The binder, a nanobody, covers a surface of Escherichia coli alpha-galactosidase made mainly of one helix and the strand beside it. The helix exposes a mix of charged and nonpolar side chains, while the strand and the loop after it offer backbone groups for hydrogen bonding.

Target sequence: MMSAPKITFIGAGSTIFVKNILGDVFHREALKTAHIALMDIDPTRLEESHIVVRKLMDSAGASGKITCHTQQKEALQDADFVVVAFSDWRL

Starting nanobody: QVQLQESGGGLVQPGGSLRLSCAASGLPSSIYSTSWYRQAPGKERELVATTRPLLGTTQYADSVKGRFTISRDNAKNTVSLQMNSLKPEDTAVYYCNLLEFRGGGAEEYWGQGTQVTVSS

Backbone model:
């Protein structure tokens, strides 16, 4: 039995982007156990993103855990996949 | 390790009240978002109430506004959901959910659920 993959979103305050990517991810049964790590430098955006991602995972029948991070190092630790929101690179 | 235990569920008549409690153990910090979710048979789990300490807001599902109140007791490290004017449509398993911030991160925690049944 394989351990659950970790998928880390950098710039997770881009909630529409995260929702769209996770919608595609959860079409794959093997990814429905994935740990979803949400990273953004603004923790208030993470509170909102958590609510949206929890609803998406419940609707998709995804059983993985959700973690939130304001530090990139923790978010990236042991990540199997990393997704970066383009809009957070404008600075 | 954080553990959540819900209590206070039961059978109640329409129009009645119940108070659910969620006791948290293993929490070294007092900063966390707390939510109550519910799931009725054959339905998706839905958000009922949430408090978001970093945004400073509290939100309720439209179906429970004015009837339910989420609150926190720091002395007992518990979160409560006061449910008034209960309707048969409120019948569900109610789950406590915590997002606990530690340093630069937060983890999500769930309780095991408590059954609420509203029936004459």
């Amino acid at each position: 039995m394989m351990s659950a993959p970790k998928i880390t979103f950098i710039g997770a305050g881009s909630t529409i982007f995260v929702k769209n990517i996770l919608g595609d991810v959860f079409h794959r049964e093997a990814l429905k156990t994935a740990h979803i790590a949400l990273m953004d430098i603004d923790p208030t955006r993470l509170e909102e993103s958590h609510i949206v991602v929890r609803k998406l995972m419940d609707s998709a029948g995804a059983s993985g855990k959700i973690t939130c991070h304001t530090q990139q190092k923790e978010a990236l630790q042991d990540a199997d996949f990393v997704v970066v929101a383009f809009s957070d690179w404008r600075l | 390790q954080v553990q959540l235990q819900e209590s206070g569920g039961g059978l109640v008549q329409p129009g009645g009240s119940l108070r659910l409690s969620c006791a948290a153990s293993g929490l070294p910090s007092s900063i966390y978002s707390t939510s109550w979710y519910r799931q009725a048979p054959g339905k998706e789990r839905e958000l009922v109430a949430t408090t978001r300490p970093l945004l400073g807001t509290t939100q309720y599902a439209d179906s429970v506004k004015g009837r339910f109140t989420i609150s926190r007791d720091n002395a007992k490290n518990t979160v409560s959901l006061q449910m008034n004017s209960l309707k048969p449509e409120d019948t569900a398993v109610y789950y406590c959910n915590l997002l606990e911030f530690r340093g630069g991160g937060a983890e999500e925690y769930w309780g095991q659920g408590t059954q609420v049944t509203v029936s004459s």

All structures and changes in binding described here come from a model that scores predicted interfaces, and none is measured. Residues are numbered sequentially along each chain, not by an antibody scheme.

At the start, the binder's CDR2 meets target P43, T44, E47 and E48 on the helix. Its CDR3 reaches target H50 and R54 and follows the strand from I66 to the loop at T70, while its framework touches target I51, R54, D58 and S59. Each mutant carries replacements in the binder and is compared with the working design, the best so far.

The first mutant, L54->Y in CDR2, is predicted to be beneficial. Like leucine, tyrosine lies against target P43, T44 and E47 and keeps a backbone hydrogen bond to E47, but its broad ring may cover the patch better. Binder E108 also gains packing against target H50. This becomes the working design.

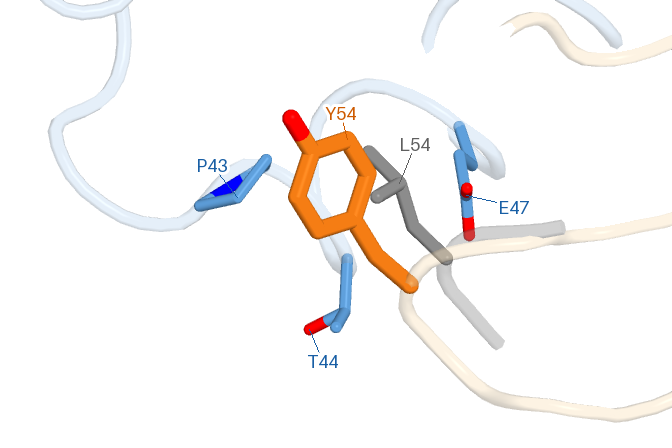
L54->Y beside target P43, T44 and E47, with the old side chain gray, the new one orange and target residues blue. Only one of the repeated predictions is pictured each time, with dashes for its possible hydrogen bonds; the text goes by what most predictions agree on, which may be fewer bonds.

Combining R52->T with G104->W is predicted to be highly deleterious. Before, binder R52 rested on target E47 and G104 hydrogen-bonded to target T70 through its backbone. The model cannot place the mutant reliably, so neither the lost charge nor the added bulk can be singled out.

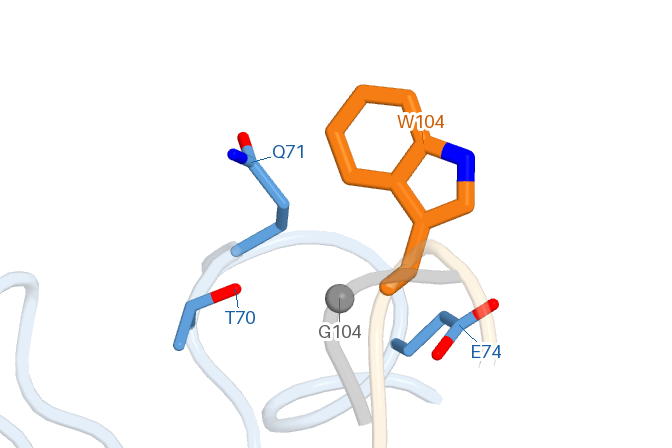
G104->W with target T70, Q71 and E74.

N97->V together with G104->D is predicted to be neutral. Binder position 97 goes from grazing target H50 to having no stable contact. The aspartate trades glycine's bonds to target T70 for packing against E74, and binder L55 leaves target T44. Neither replacement is kept.

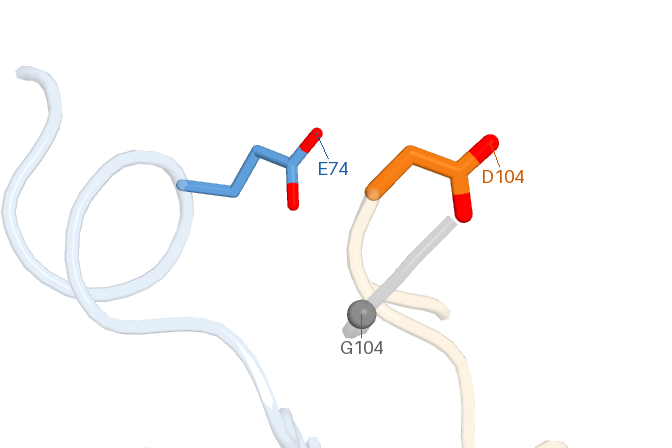
G104->D near target E74, with the old binder superposed on the new pose.

G104->T alone is superior by the score. Threonine preserves the hydrogen bonds to target T70, leans on Q71 and adds a hydrogen bond to E74. A small hydroxyl-bearing side chain seems well matched to this polar corner, and it joins the working design.

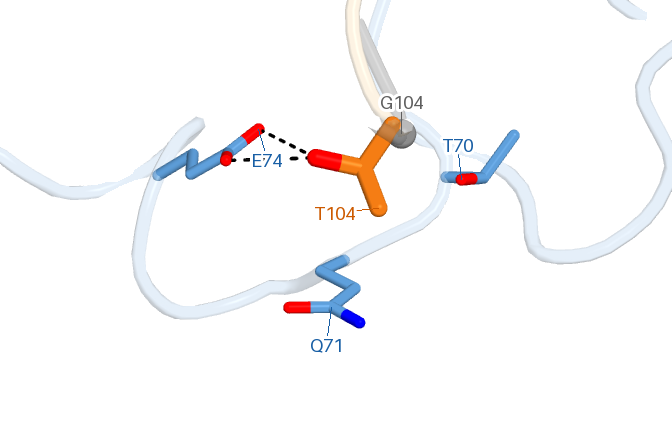
G104->T with target T70, Q71 and E74.

Y54->T is predicted to be very harmful. Threonine hydrogen-bonds to target T44 and E47 but gives up the ring's packing on P43 and T44, and binder L55 loses its backbone bond to E47. New polar contacts apparently cannot make up for the lost coverage.

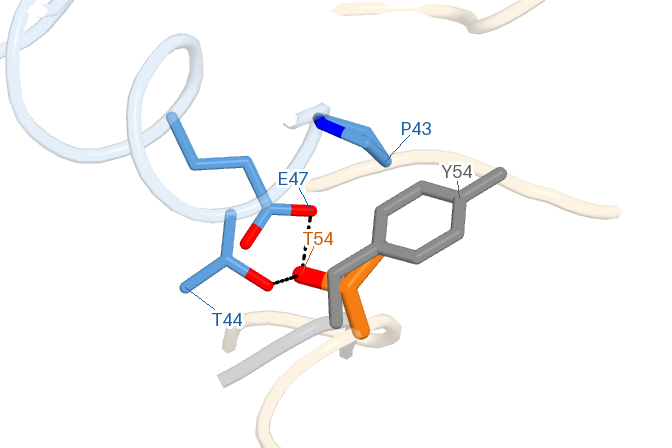
Y54->T with target P43, T44 and E47.

The E108->T mutant is far inferior by the score and has no dependable pose. The CDR3 glutamate formed a salt bridge with target R54 and both packed against and hydrogen-bonded to H50. Threonine is uncharged and probably too short to link them.

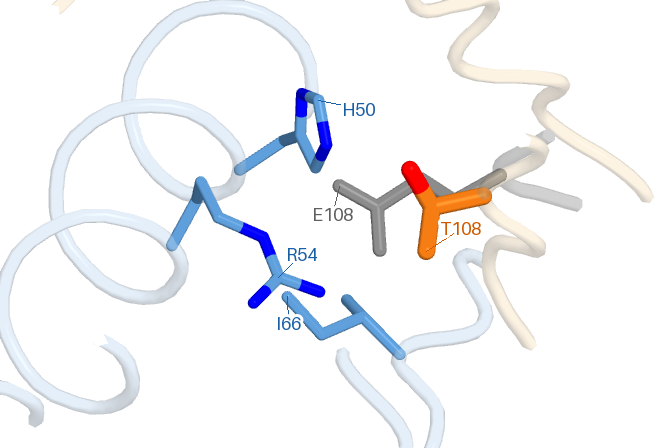
E108->T, superposed on the earlier pose, with target H50, R54 and I66.

Pairing R52->G with L55->Y is predicted to be strongly deleterious. Position 52 only brushes the target before and after. Tyrosine 55 finds no lasting contact, whereas leucine packed on target T44 and bonded through its backbone to E47. Binder Y54 loses its own bond to E47, and binder R45 its packing on target D58. New packing by binder S33 and F101 does not compensate, and the two replacements cannot be judged separately.

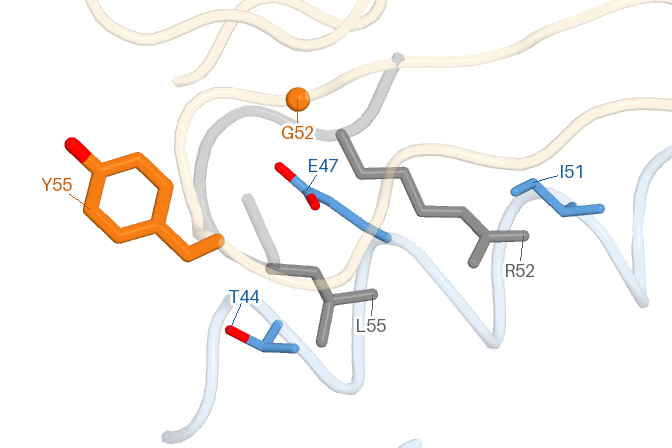
L55->Y and R52->G with target T44, E47 and I51.

L99->F in CDR3 is predicted to be harmful. Leucine sits against target H50 and C68, and phenylalanine touches these plus I66 and T67. Wider contact need not mean better fit: the rigid ring may crowd the space between helix and strand.

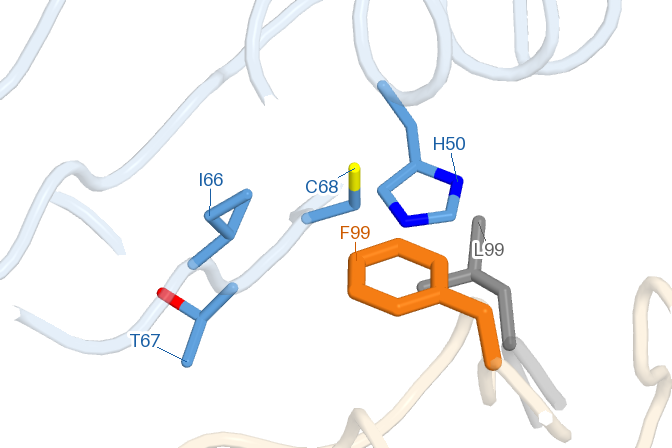
L99->F with target H50, I66, T67 and C68.

F101->M with E108->S is much inferior by the score, and its placement is uncertain. It removes both the ring lying on target E47 and the carboxylate engaging target H50 and R54. Given the result with threonine at 108, the serine could be enough to explain this, leaving methionine's effect unknown.

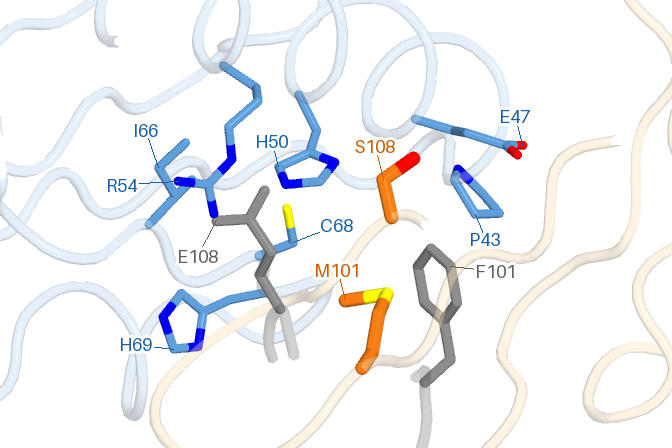
F101->M and E108->S with target residues including E47, H50 and R54.

The double mutant L55->K, L99->V is predicted to be severely deleterious. No trustworthy pose emerges. One leucine packed on target T44 and the other on H50 and C68, so adding charge at the first site or shortening the second could each be responsible.

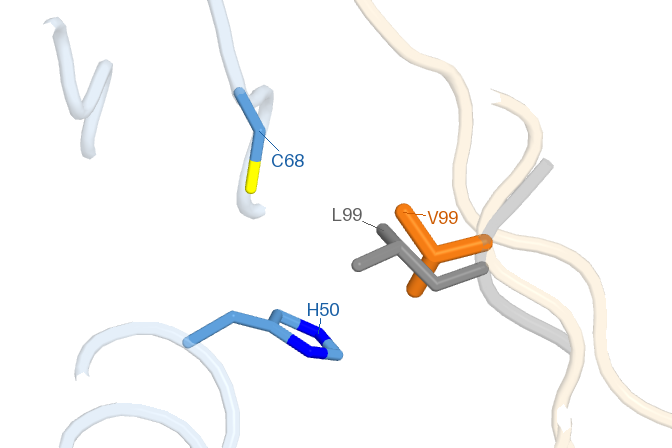
L99->V with target H50 and C68.

L55->P is predicted to be very harmful, and the model finds no convincing complex. Leucine's backbone hydrogen-bonded to target E47. Proline has no amide hydrogen to donate and restricts the loop's shape, either of which could unseat CDR2.

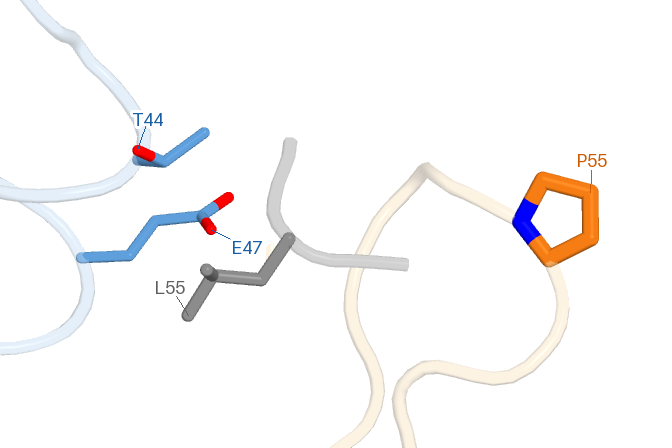
L55->P, superposed on the earlier pose, with target T44 and E47.

By the score, L99->Y is far inferior. Tyrosine keeps contact with target H50 and C68, reaches I66 and hydrogen-bonds to the C68 backbone. However, binder T104 loses its bonds to target T70, and binder R45 its packing on target D58. As with phenylalanine, the ring seems too large, here displacing contacts elsewhere.

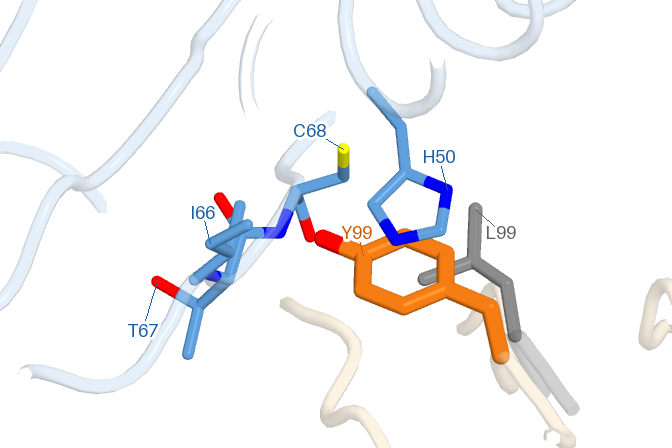
L99->Y with target H50, I66, T67 and C68.

T104->D is predicted to be deleterious. The bonds to target T70 and the packing on Q71 disappear, and a negative charge now sits beside target E74, where threonine offered a hydrogen bond. This agrees with the earlier aspartate mutant, which only matched a design with glycine here.

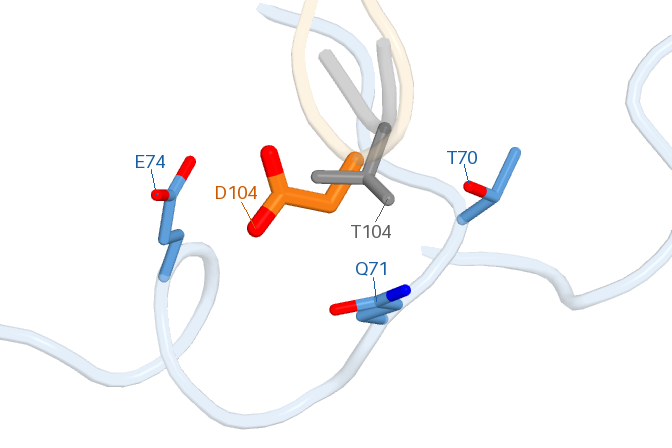
T104->D with target T70, Q71 and E74.

P53->H in CDR2 is predicted to be helpful. Proline hardly met target E47, whereas histidine makes a backbone hydrogen bond to it. The gain plausibly comes from freeing an amide NH rather than from the imidazole ring. The working design takes on H53.

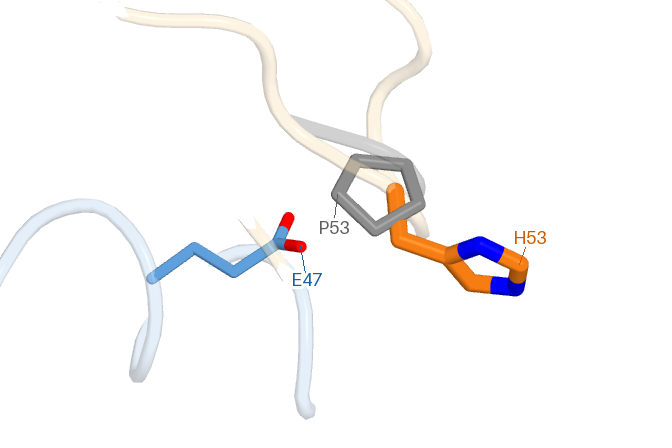
P53->H with target E47.

S33->R in CDR1 is predicted to be strongly deleterious, with no reliable pose. Serine hydrogen-bonded to target E47. Arginine would complement that charge, but there is probably no room for so long a side chain.

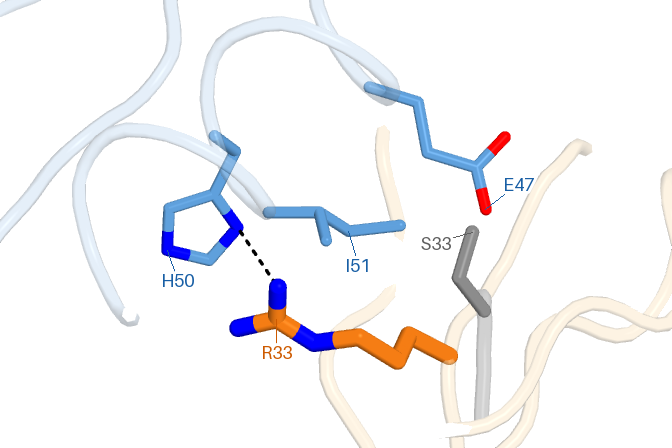
S33->R with target E47, H50 and I51.

G105->W is predicted to be harmless, with no clear gain. Glycine only skimmed target C68, H69 and E74, and tryptophan lies on T67 and H69. The site appears to accept bulk without rewarding it, so the working design is unchanged.

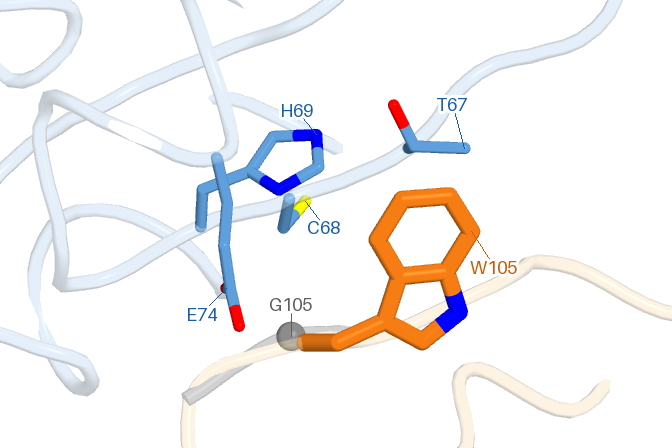
G105->W with target T67, C68, H69 and E74.

E108->K is predicted to be highly harmful and leaves the pose undetermined. Lysine puts a positive charge where glutamate paired with target R54 and bonded to H50. With the threonine and serine mutants, this points to a need for the carboxylate.

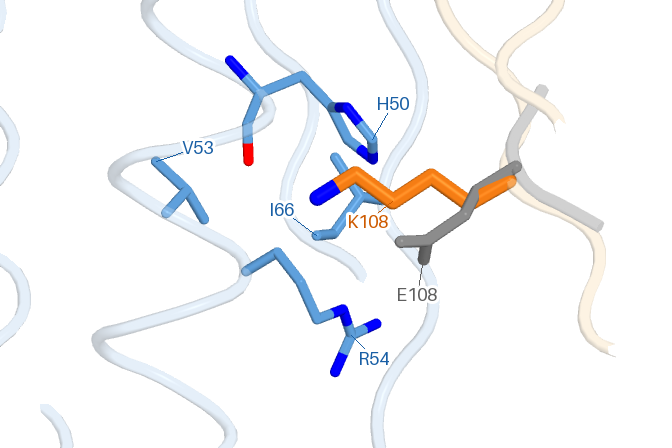
E108->K, superposed on the earlier pose, with target H50, V53, R54 and I66.

N97->G with G105->T is superior by the score. Position 97 loses its faint touch on target H50, while threonine 105 packs against and hydrogen-bonds to target H69. Binder F101 gains target P43 and binder E108 gains I66, although binder S33 loses its bond to target E47 and T104 one of its bonds to T70. The H69 contact is an attractive explanation, but neither replacement is tested alone. Both are carried forward.

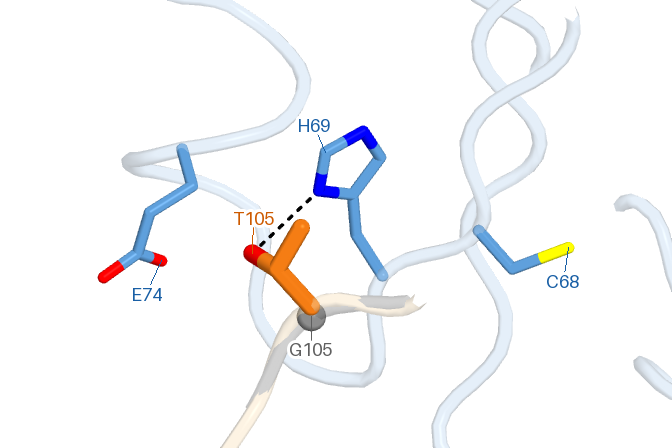
G105->T with target C68, H69 and E74.

Y54->V is predicted to be deleterious. Valine still meets target P43 and E47 but loses T44 and the backbone bond to E47. Binder L55 loses its bond to E47 too, and F101 shifts from the helix to target T70. A new salt bridge from binder R52 to target E48 does not offset this. Like threonine, valine is short and branched, and seems to fill this site poorly.

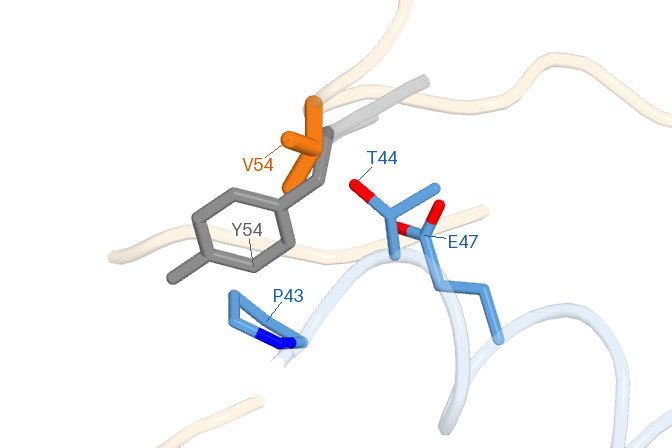
Y54->V with target P43, T44 and E47.

The best design overall carries P53->H, L54->Y, N97->G, G104->T and G105->T. It is far superior to the start by the score, and its interface is modelled with confidence.

Final nanobody: QVQLQESGGGLVQPGGSLRLSCAASGLPSSIYSTSWYRQAPGKERELVATTRHYLGTTQYADSVKGRFTISRDNAKNTVSLQMNSLKPEDTAVYYCGLLEFRGTTAEEYWGQGTQVTVSS

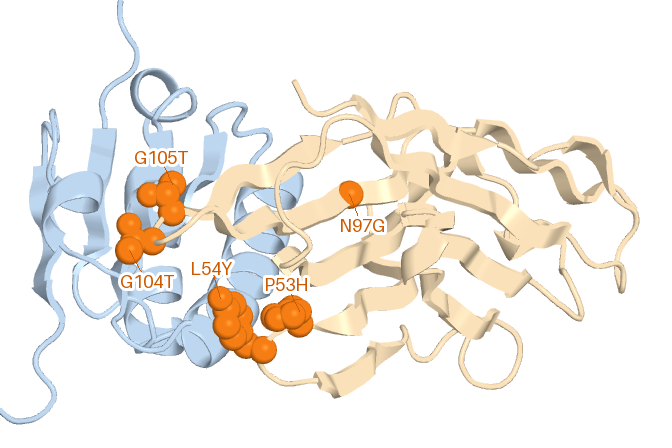
The whole final complex, with the target pale blue, the binder pale orange and the changed side chains as orange spheres.

On this target, the predictions favor a CDR2 whose backbone at positions 53 to 55 can hydrogen-bond to target E47, with tyrosine at 54 covering P43 and T44 and leucine retained at 55. In CDR3 they favor glutamate at 108 against target H50 and R54, and leucine at 99 against H50 and C68. Threonine suits 104, beside target T70 and Q71, and appears to suit 105, at target H69, though that gain comes together with glycine at 97. Binder A106 bonds to the target C68 backbone, and framework Y37, E44, R45 and W110 cover target R54, D58 and S59, but these positions are untested.

The predictions disfavor proline at binder positions 53 and 55, short branched residues at 54, arginine at 33, aromatic rings at 99, aspartate in place of threonine at 104, and loss of the acid at 108. Extra contacts seem to help most when the existing backbone bonds and the salt bridge to target R54 stay in place.